# A helical minibinder against a clostridial response regulator

The starting design was a 78-residue minibinder that laid its first helix across a response regulator from Clostridia, with its second helix adding polar contacts alongside. All structures and binding effects here were computed from modelled interfaces, not measured.

Target sequence: MLKTVLLIMRRASLAQGLMAKVQDAPGLQLCYEPDYANADVAIRSHLATGALLEVAEDGAQDIGFCLALCAWLREVTPHCRLMLMCPEGQAETVHRAIEAKRRGEIDDFVFYDVSLDYLAACLQSL

Starting binder: GARLIRKRISEYKELIIYYKKRIKILIKVIKADGGKNLEEYLNRVKYSQSKIAQYKRDIPIEKKRLKEEIAAGRGDDD

The two are predicted to dock like this:
């Protein structure tokens, strides 16, 4: 059956690259949502079973914002698996992502410095 | 303090698990790619192995520091 994963991220070129990478993959569809505030609506409207959230190195969508959003998504879209994409070089961000996974607040995390093929493989198993 | 040292040890163990899983996924990507980009993906495997080695070296260092804190009566400190 078709698996839909929502890409909640600011980097449109990354989202477009991932969507192109999987466009011929049967059973996986990726949908792009640049507006983090629309995440719950987008998950529902696309019937998404997973979401990849970009944790920004700078700006508003940092680790604290993304974890608060994940807590909300756990409440209102509990069937959607949640993966954070984190900057490896930010120790506080990495620490909080590890703890969030341990507490079940997110399902998994991945670091930025990976290939599109690697990310696509991660999303297929999400 | 001892509590912080224990948290660092736990974090290093989780990062070892992360990079081991990353290597397993990279091997699947290599096979699916038919070896087309083998050098690139092997370099990413080598990077992941170096991170695992780093954390494996750091854990016993932190465990020694923890034993010193416990011996000094600070085993419950943070």
């Amino acid at each position: 059956m078709l698996k839909t994963v929502l890409l909640i991220m600011r980097r449109a070129s990354l989202a477009q690259g991932l969507m192109a990478k999987v466009q011929d993959a049967p059973g996986l569809q990726l949908c792009y949502e640049p507006d983090y505030a629309n995440a719950d609506v987008a998950i529902r409207s696309h019937l998404a079973t997973g979401a990849l959230l970009e944790v920004a190195e700078d700006g508003a969508q940092d680790i604290g914002f993304c974890l608060a959003l994940c807590a909300w998504l756990r409440e209102v879209t509990p069937h959607c698996r949640l993966m954070l994409m984190c900057p490896e070089g930010q120790a506080e961000t990495v620490h909080r992502a590890i703890e969030a996974k341990r507490r079940g607040e997110i399902d998994d995390f991945v670091f930025y410095d990976v290939s599109l093929d690697y990310l696509a493989a991660c999303l297929q198993s999400l | 303090g001892a509590r912080l040292i224990r948290k660092r040890i736990s974090e290093y163990k989780e990062l070892i698990i992360y990079y081991k899983k990353r290597i397993k996924i990279l091997i699947k990507v290599i096979k699916a790619d038919g070896g087309k980009n083998l050098e690139e993906y092997l370099n990413r495997v080598k990077y992941s192995q170096s991170k695992i080695a780093q954390y494996k070296r750091d854990i016993p260092i932190e465990k020694k520091r923890l034993k010193e804190e416990i011996a000094a009566g600070r085993g419950d400190d943070d």

At the centre, binder L15, Y18 and Y19 gathered around target F111. Toward one end, binder E11 and E14 rested on target I98; toward the other, binder R22, I25 and L26 covered target Y118. Each trial mutated the template, meaning the best binder so far.

## Trial 1: E11G+Y41W

E11G+Y41W came out far behind in the prediction. Binder E11 had rested against target H95 and I98, and binder Y41 had hydrogen-bonded to target D117. The variant could not be placed reliably, so helix weakening by glycine and crowding by tryptophan were only possible explanations.

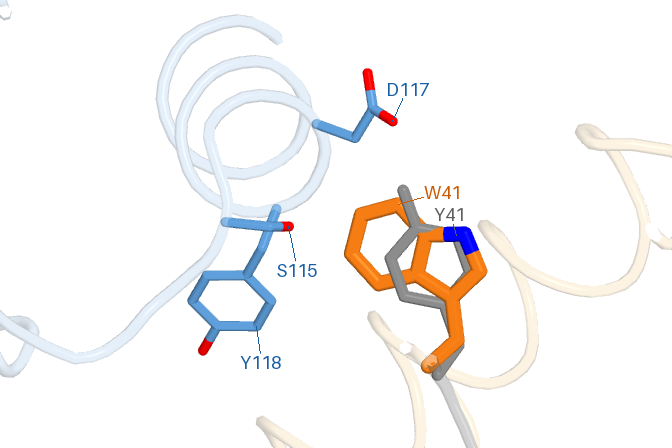
Y41W overlaid on the earlier pose near target S115, D117 and Y118, with the old side chain gray, the new one orange and target residues blue. Each close-up shows one of several predicted models, with close polar atoms joined by dashes; some don't hold up in repeat predictions, and the text doesn't count them.

## Trial 2: E11D+Y41N

E11D+Y41N outperformed the start by a wide margin in silico and became the template. The shorter D11 still lay against target H95 and I98 and added a hydrogen bond to H95, despite the like charge of target E99 nearby. Binder N41 gave up the bond to target D117, while binder K7 gained a salt bridge to target E92. A closer fit to the target helix seemed plausible, though neither mutation was tested alone.

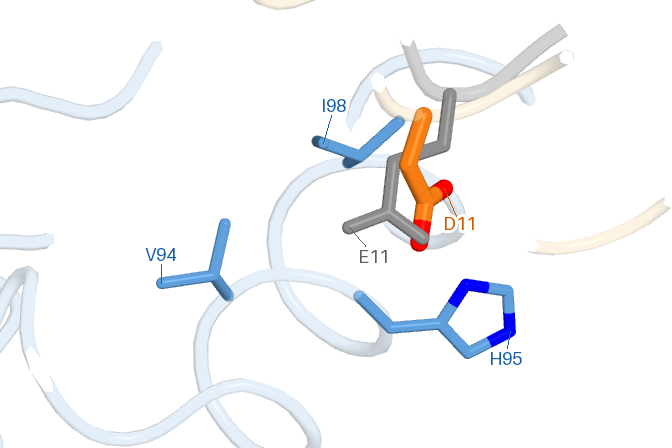
E11D beside target V94, H95 and I98.

## Trial 3: N37Y

The predicted effect of N37Y was strongly negative. This loop position only grazed target D117 with either side chain, but binder R44 lost its hold on the target's D113 backbone and V114. The ring may therefore have acted indirectly, by disturbing the second helix.

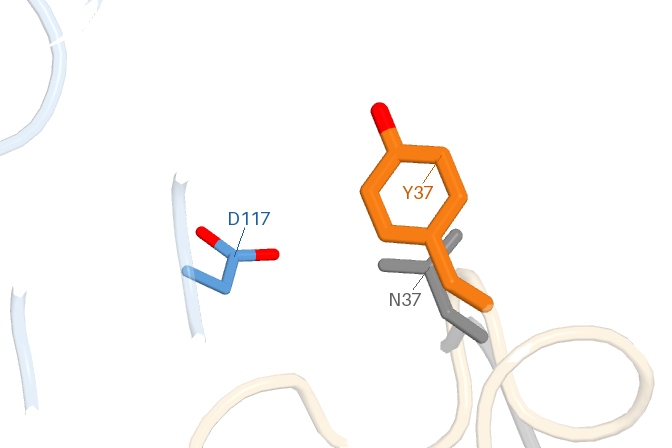
N37Y near target D117.

## Trial 4: D11H+K21F+R22F

D11H+K21F+R22F was expected to hurt badly. In the template, D11 bonded to target H95, K21 paired with target D108, and R22 reached the backbone of target D113. Phenylalanine cannot make such polar interactions, but with no dependable model of the complex, the cause stayed uncertain.

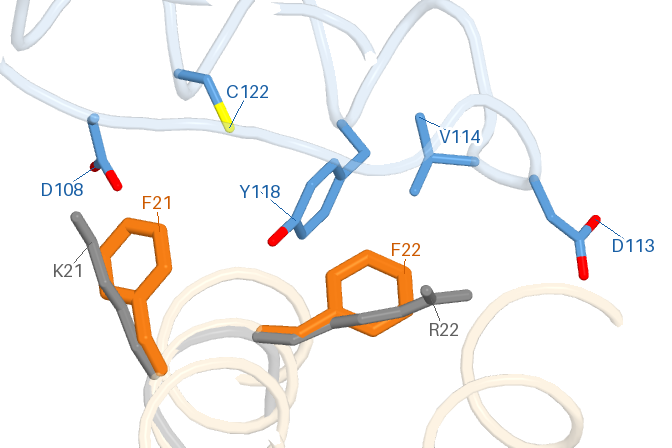
K21F and R22F superposed on the earlier pose, with target D108, D113, V114, Y118 and C122.

## Trial 5: K7L+D11H+Y18W

K7L+D11H+Y18W underperformed severely in silico, and no convincing binding mode emerged. It replaced the binder's partners for target E92 and H95, along with the tyrosine lying on the target's F109–F111 strand. Any of these changes could have been responsible.

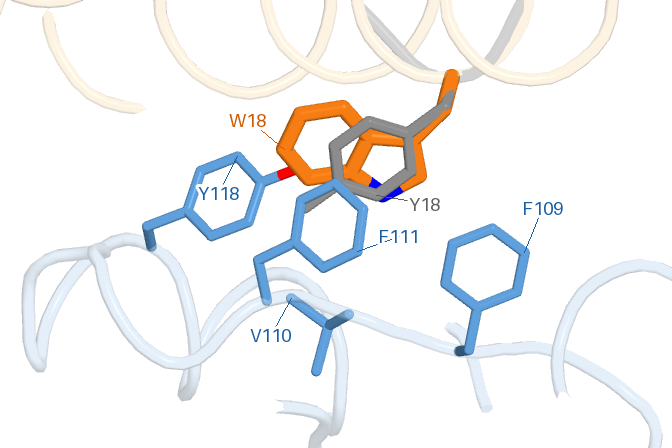
Y18W laid onto the earlier pose against target F109, V110, F111 and Y118.

## Trial 6: S10K+V29P

With S10K+V29P, the prediction fell far below the template and left the binder's placement unresolved. Binder S10 had hydrogen-bonded to target R102, and binder V29 had leaned on target D117. Lysine might have repelled that arginine, while proline, lacking a backbone NH, might have distorted the first helix.

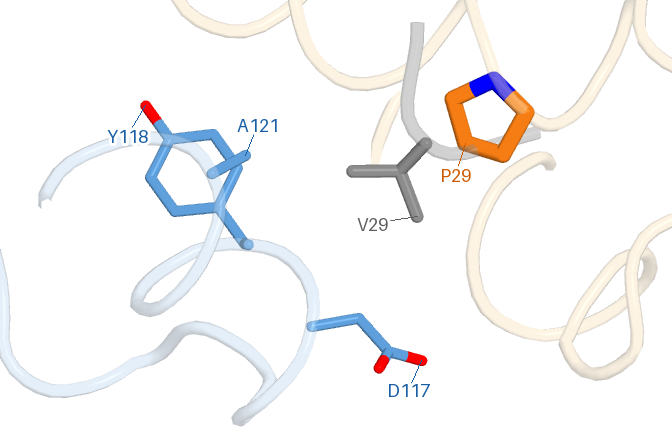
V29P overlaid on the earlier pose near target D117, Y118 and A121.

## Trial 7: R44H

R44H came out ahead in the prediction and was carried forward. On the second helix, histidine stayed against target V114 but surrendered arginine's salt bridge and backbone hydrogen bond with target D113. Meanwhile, binder N37 and N41 gained hydrogen bonds to target D117 and S115, respectively. The smaller residue perhaps let these neighbours settle closer.

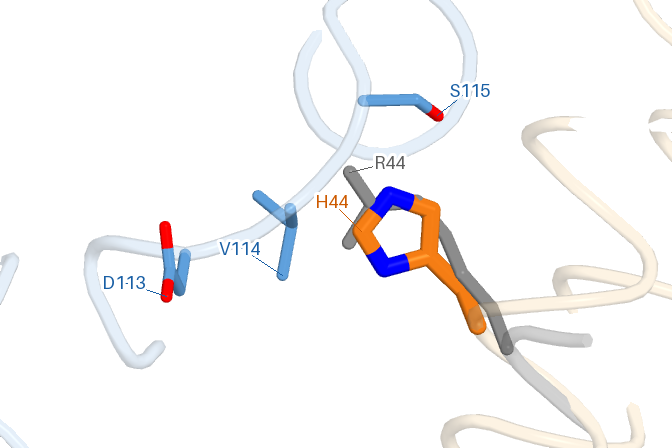
R44H beside target D113, V114 and S115.

## Trial 8: Y18D+Y19F

Y18D+Y19F had a large negative predicted effect. Binder Y18 had covered target F109, V110 and F111 and hydrogen-bonded to the F111 backbone; aspartate reached only F109. Binder F19 stayed on F111 but lacked the hydroxyl that had bonded to target E88. Placing a charge on this hydrophobic strand was probably costly, and new contacts with target R102 and S115 did not compensate.

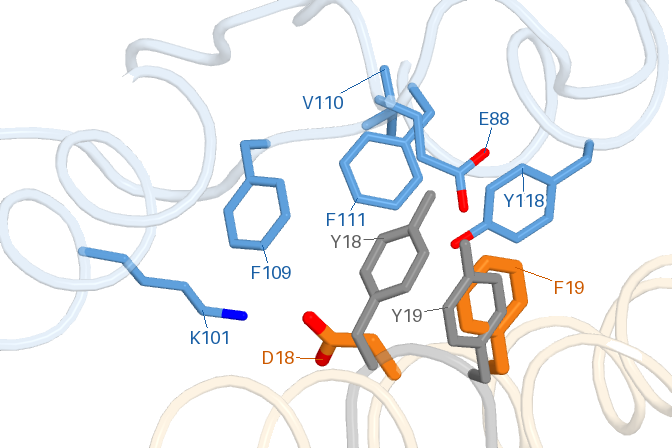
Y18D and Y19F with target E88, F109, V110 and F111.

## Trial 9: Y18M+R22N

Y18M+R22N trailed the template by a long way in silico. Methionine touched target F109 and F111 but lost V110 and the backbone bond. Binder N22 hydrogen-bonded to target Y118 in place of the D113 backbone. A flexible chain seemed a poor substitute for the ring, although the effects of the mutations could not be separated.

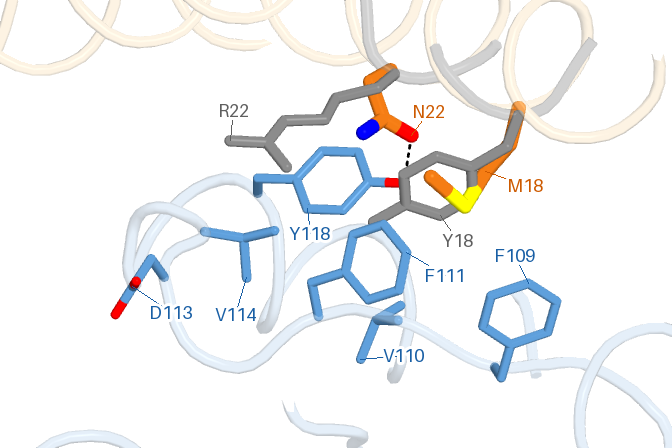
Y18M and R22N facing target F109, F111, D113 and Y118.

## Trial 10: Y18I+R22M+D33E

Y18I+R22M+D33E was expected to hurt. Binder I18 retained only target F109, and binder M22 lay against target V114 and Y118 without bonding to D113. Binder E33 remained a negative charge close to target D117. Reduced coverage of the strand was a likely contributor.

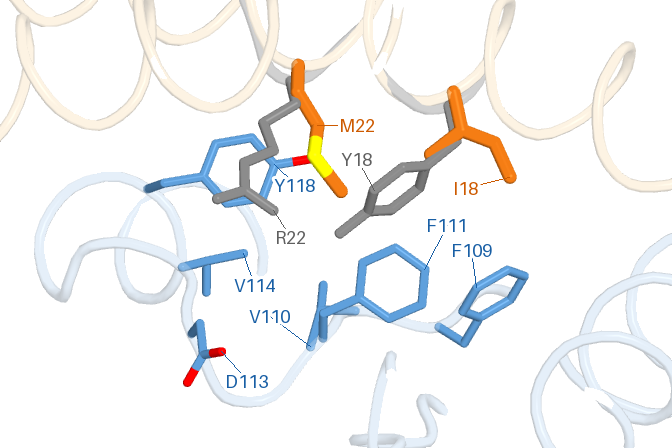
Y18I and R22M near target F109, F111, V114 and Y118.

## Trial 11: K7G+Y19A+L26A

For K7G+Y19A+L26A, the predicted effect was sharply negative. Trimming these side chains removed their respective contacts with target E92 and H95, E88 and F111, and Y118. The binder shifted, and its N37 and N41 lost their hydrogen bonds, suggesting that the trimmed residues had collectively helped hold it in register.

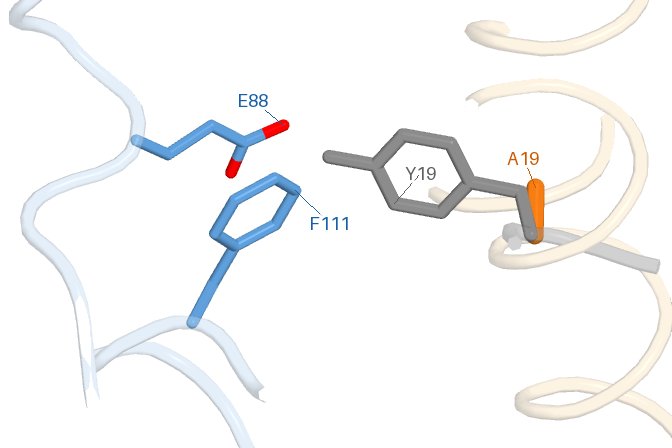
Y19A opposite target E88 and F111.

## Trial 12: R3K+V29I

R3K+V29I left the prediction essentially unchanged, so the template stayed. Binder position 3 made no lasting contact either way. Isoleucine kept valine's contact with target D117 and also reached Y118, while binder S10 and E14 engaged target R102. The added contacts brought no evident advantage.

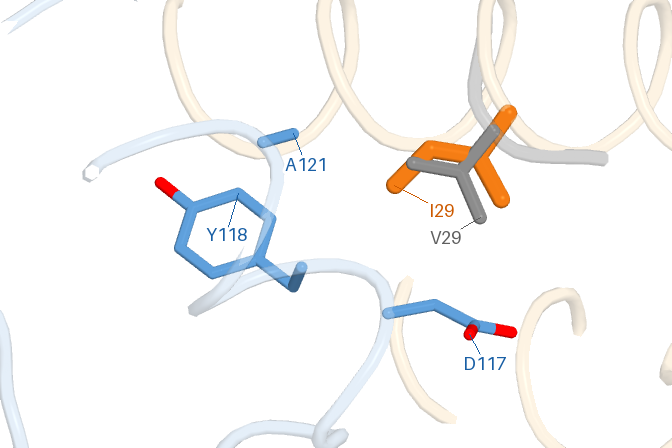
V29I beside target D117, Y118 and A121.

## Trial 13: R22K

R22K came out about level in silico and was not kept. Lysine preserved the packing against target Y118 but lost the bond to the target's D113 backbone, while binder S10 gained one to target R102. A long, positive side chain appeared sufficient here.

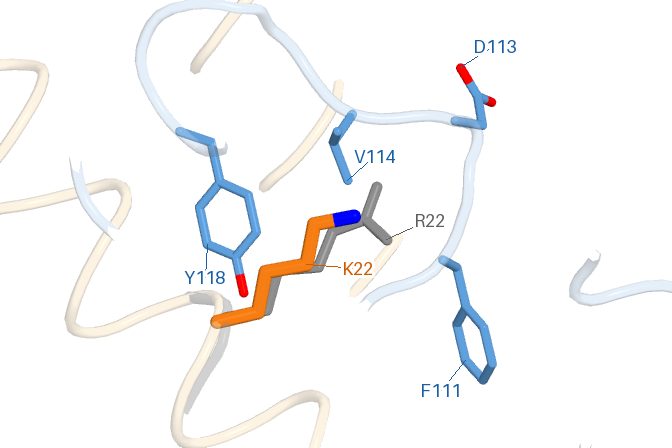
R22K among target F111, D113, V114 and Y118.

## Trial 14: Y18I

Y18I on its own underperformed in silico. Isoleucine touched target F109 but gave up V110, F111 and the backbone hydrogen bond. This isolated the value of the tyrosine, which probably lay in combining a broad ring with hydrogen bonding to the strand.

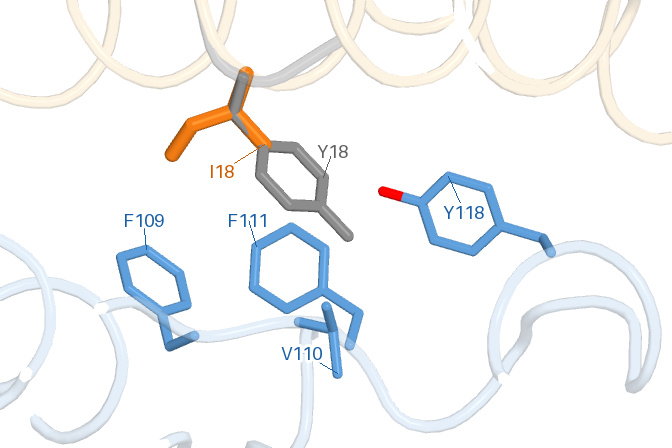
Y18I against target F109, V110, F111 and Y118.

## Trial 15: K7R+E14S+H44Q

K7R+E14S+H44Q was expected to help and became the template. Binder R7 kept lysine's contacts with target E92 and H95, and binder S14 still touched target I98. Binder Q44 merely brushed the target's D113–S115 loop, where histidine had rested on V114, while binder R22 gained a salt bridge to D113. That bridge may have contributed, but no single mutation could be credited.

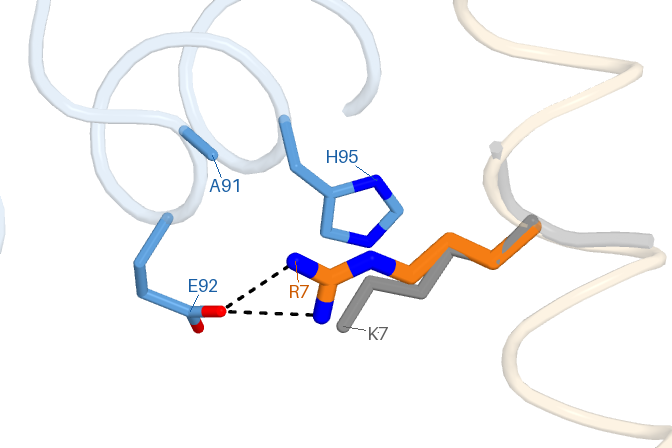
K7R near target A91, E92 and H95.

## Trial 16: Y18L+L26R

Y18L+L26R finished far behind in the prediction. Leucine met target K101 and F109 instead of spanning the strand, and binder R26 lost hold of target Y118. The binder moved: its R22 turned to target D108 and F109, its Y19 left target F111, and its S14 left target I98. Weakened hydrophobic anchoring probably allowed the slide.

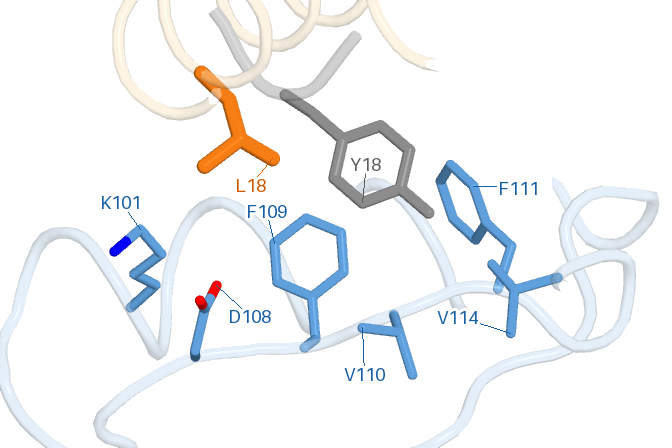
Y18L with target K101, D108, F109 and F111.

## Trial 17: R7N+Y18L+R22H

The predicted effect of R7N+Y18L+R22H was negative. Binder N7 and H22 still touched target H95 and Y118, respectively, but the salt bridges to target E92 and D113 disappeared. Binder L18 lost target V110 and the F111 backbone bond. New hydrogen bonds from binder N41 and Q44 to target D117 and S115 apparently fell short of repaying these losses.

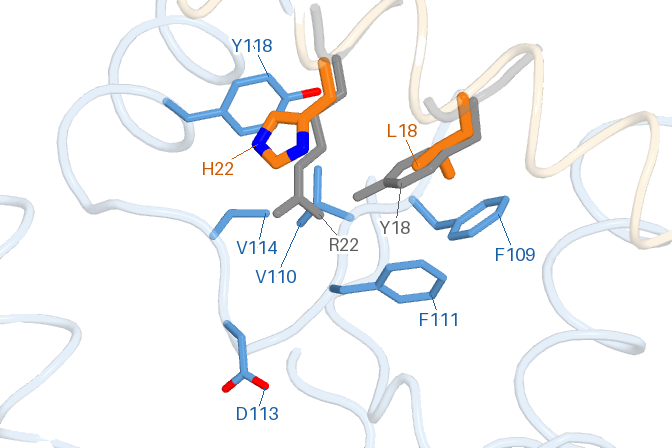
Y18L and R22H facing target F109, F111, D113 and Y118.

## The final design: K7R+D11 (E11D)+E14S+Y41N+R44Q

The best design came from trial 15, building on trials 2 and 7. It stood far ahead of the start in the prediction, with a confidently modelled interface.

Final binder: GARLIRRRISDYKSLIIYYKKRIKILIKVIKADGGKNLEENLNQVKYSQSKIAQYKRDIPIEKKRLKEEIAAGRGDDD

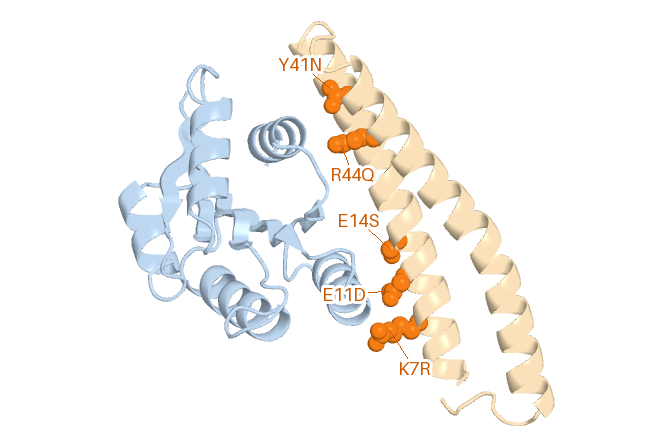
The final complex, with the target pale blue, the binder pale orange and side chains that differ from the start as orange spheres.

## What this target wants from a binder

The predictions favored a helix with tyrosine at position 18, lying along target F109–F111 and bonding to its backbone; every variant that replaced it fell behind. Hydrophobic packing surrounded it, with binder L15 on target V94, I98 and F111, binder Y19 on target F111, and binder I25 and L26 on target Y118.

On the flanks, the favored designs had long, positive side chains at binder positions 7 and 22, near target E92 and D113, and aspartate at 11 facing target H95. On the second helix, they carried polar residues smaller than the originals at 41 and 44. Several of these preferences rested on combined mutations.

The predictions argued against tyrosine at binder loop position 37 and, less directly, against glycine or proline in the contact helix, phenylalanines at 21 and 22, truncation at 19 or 26, and a charge at 26.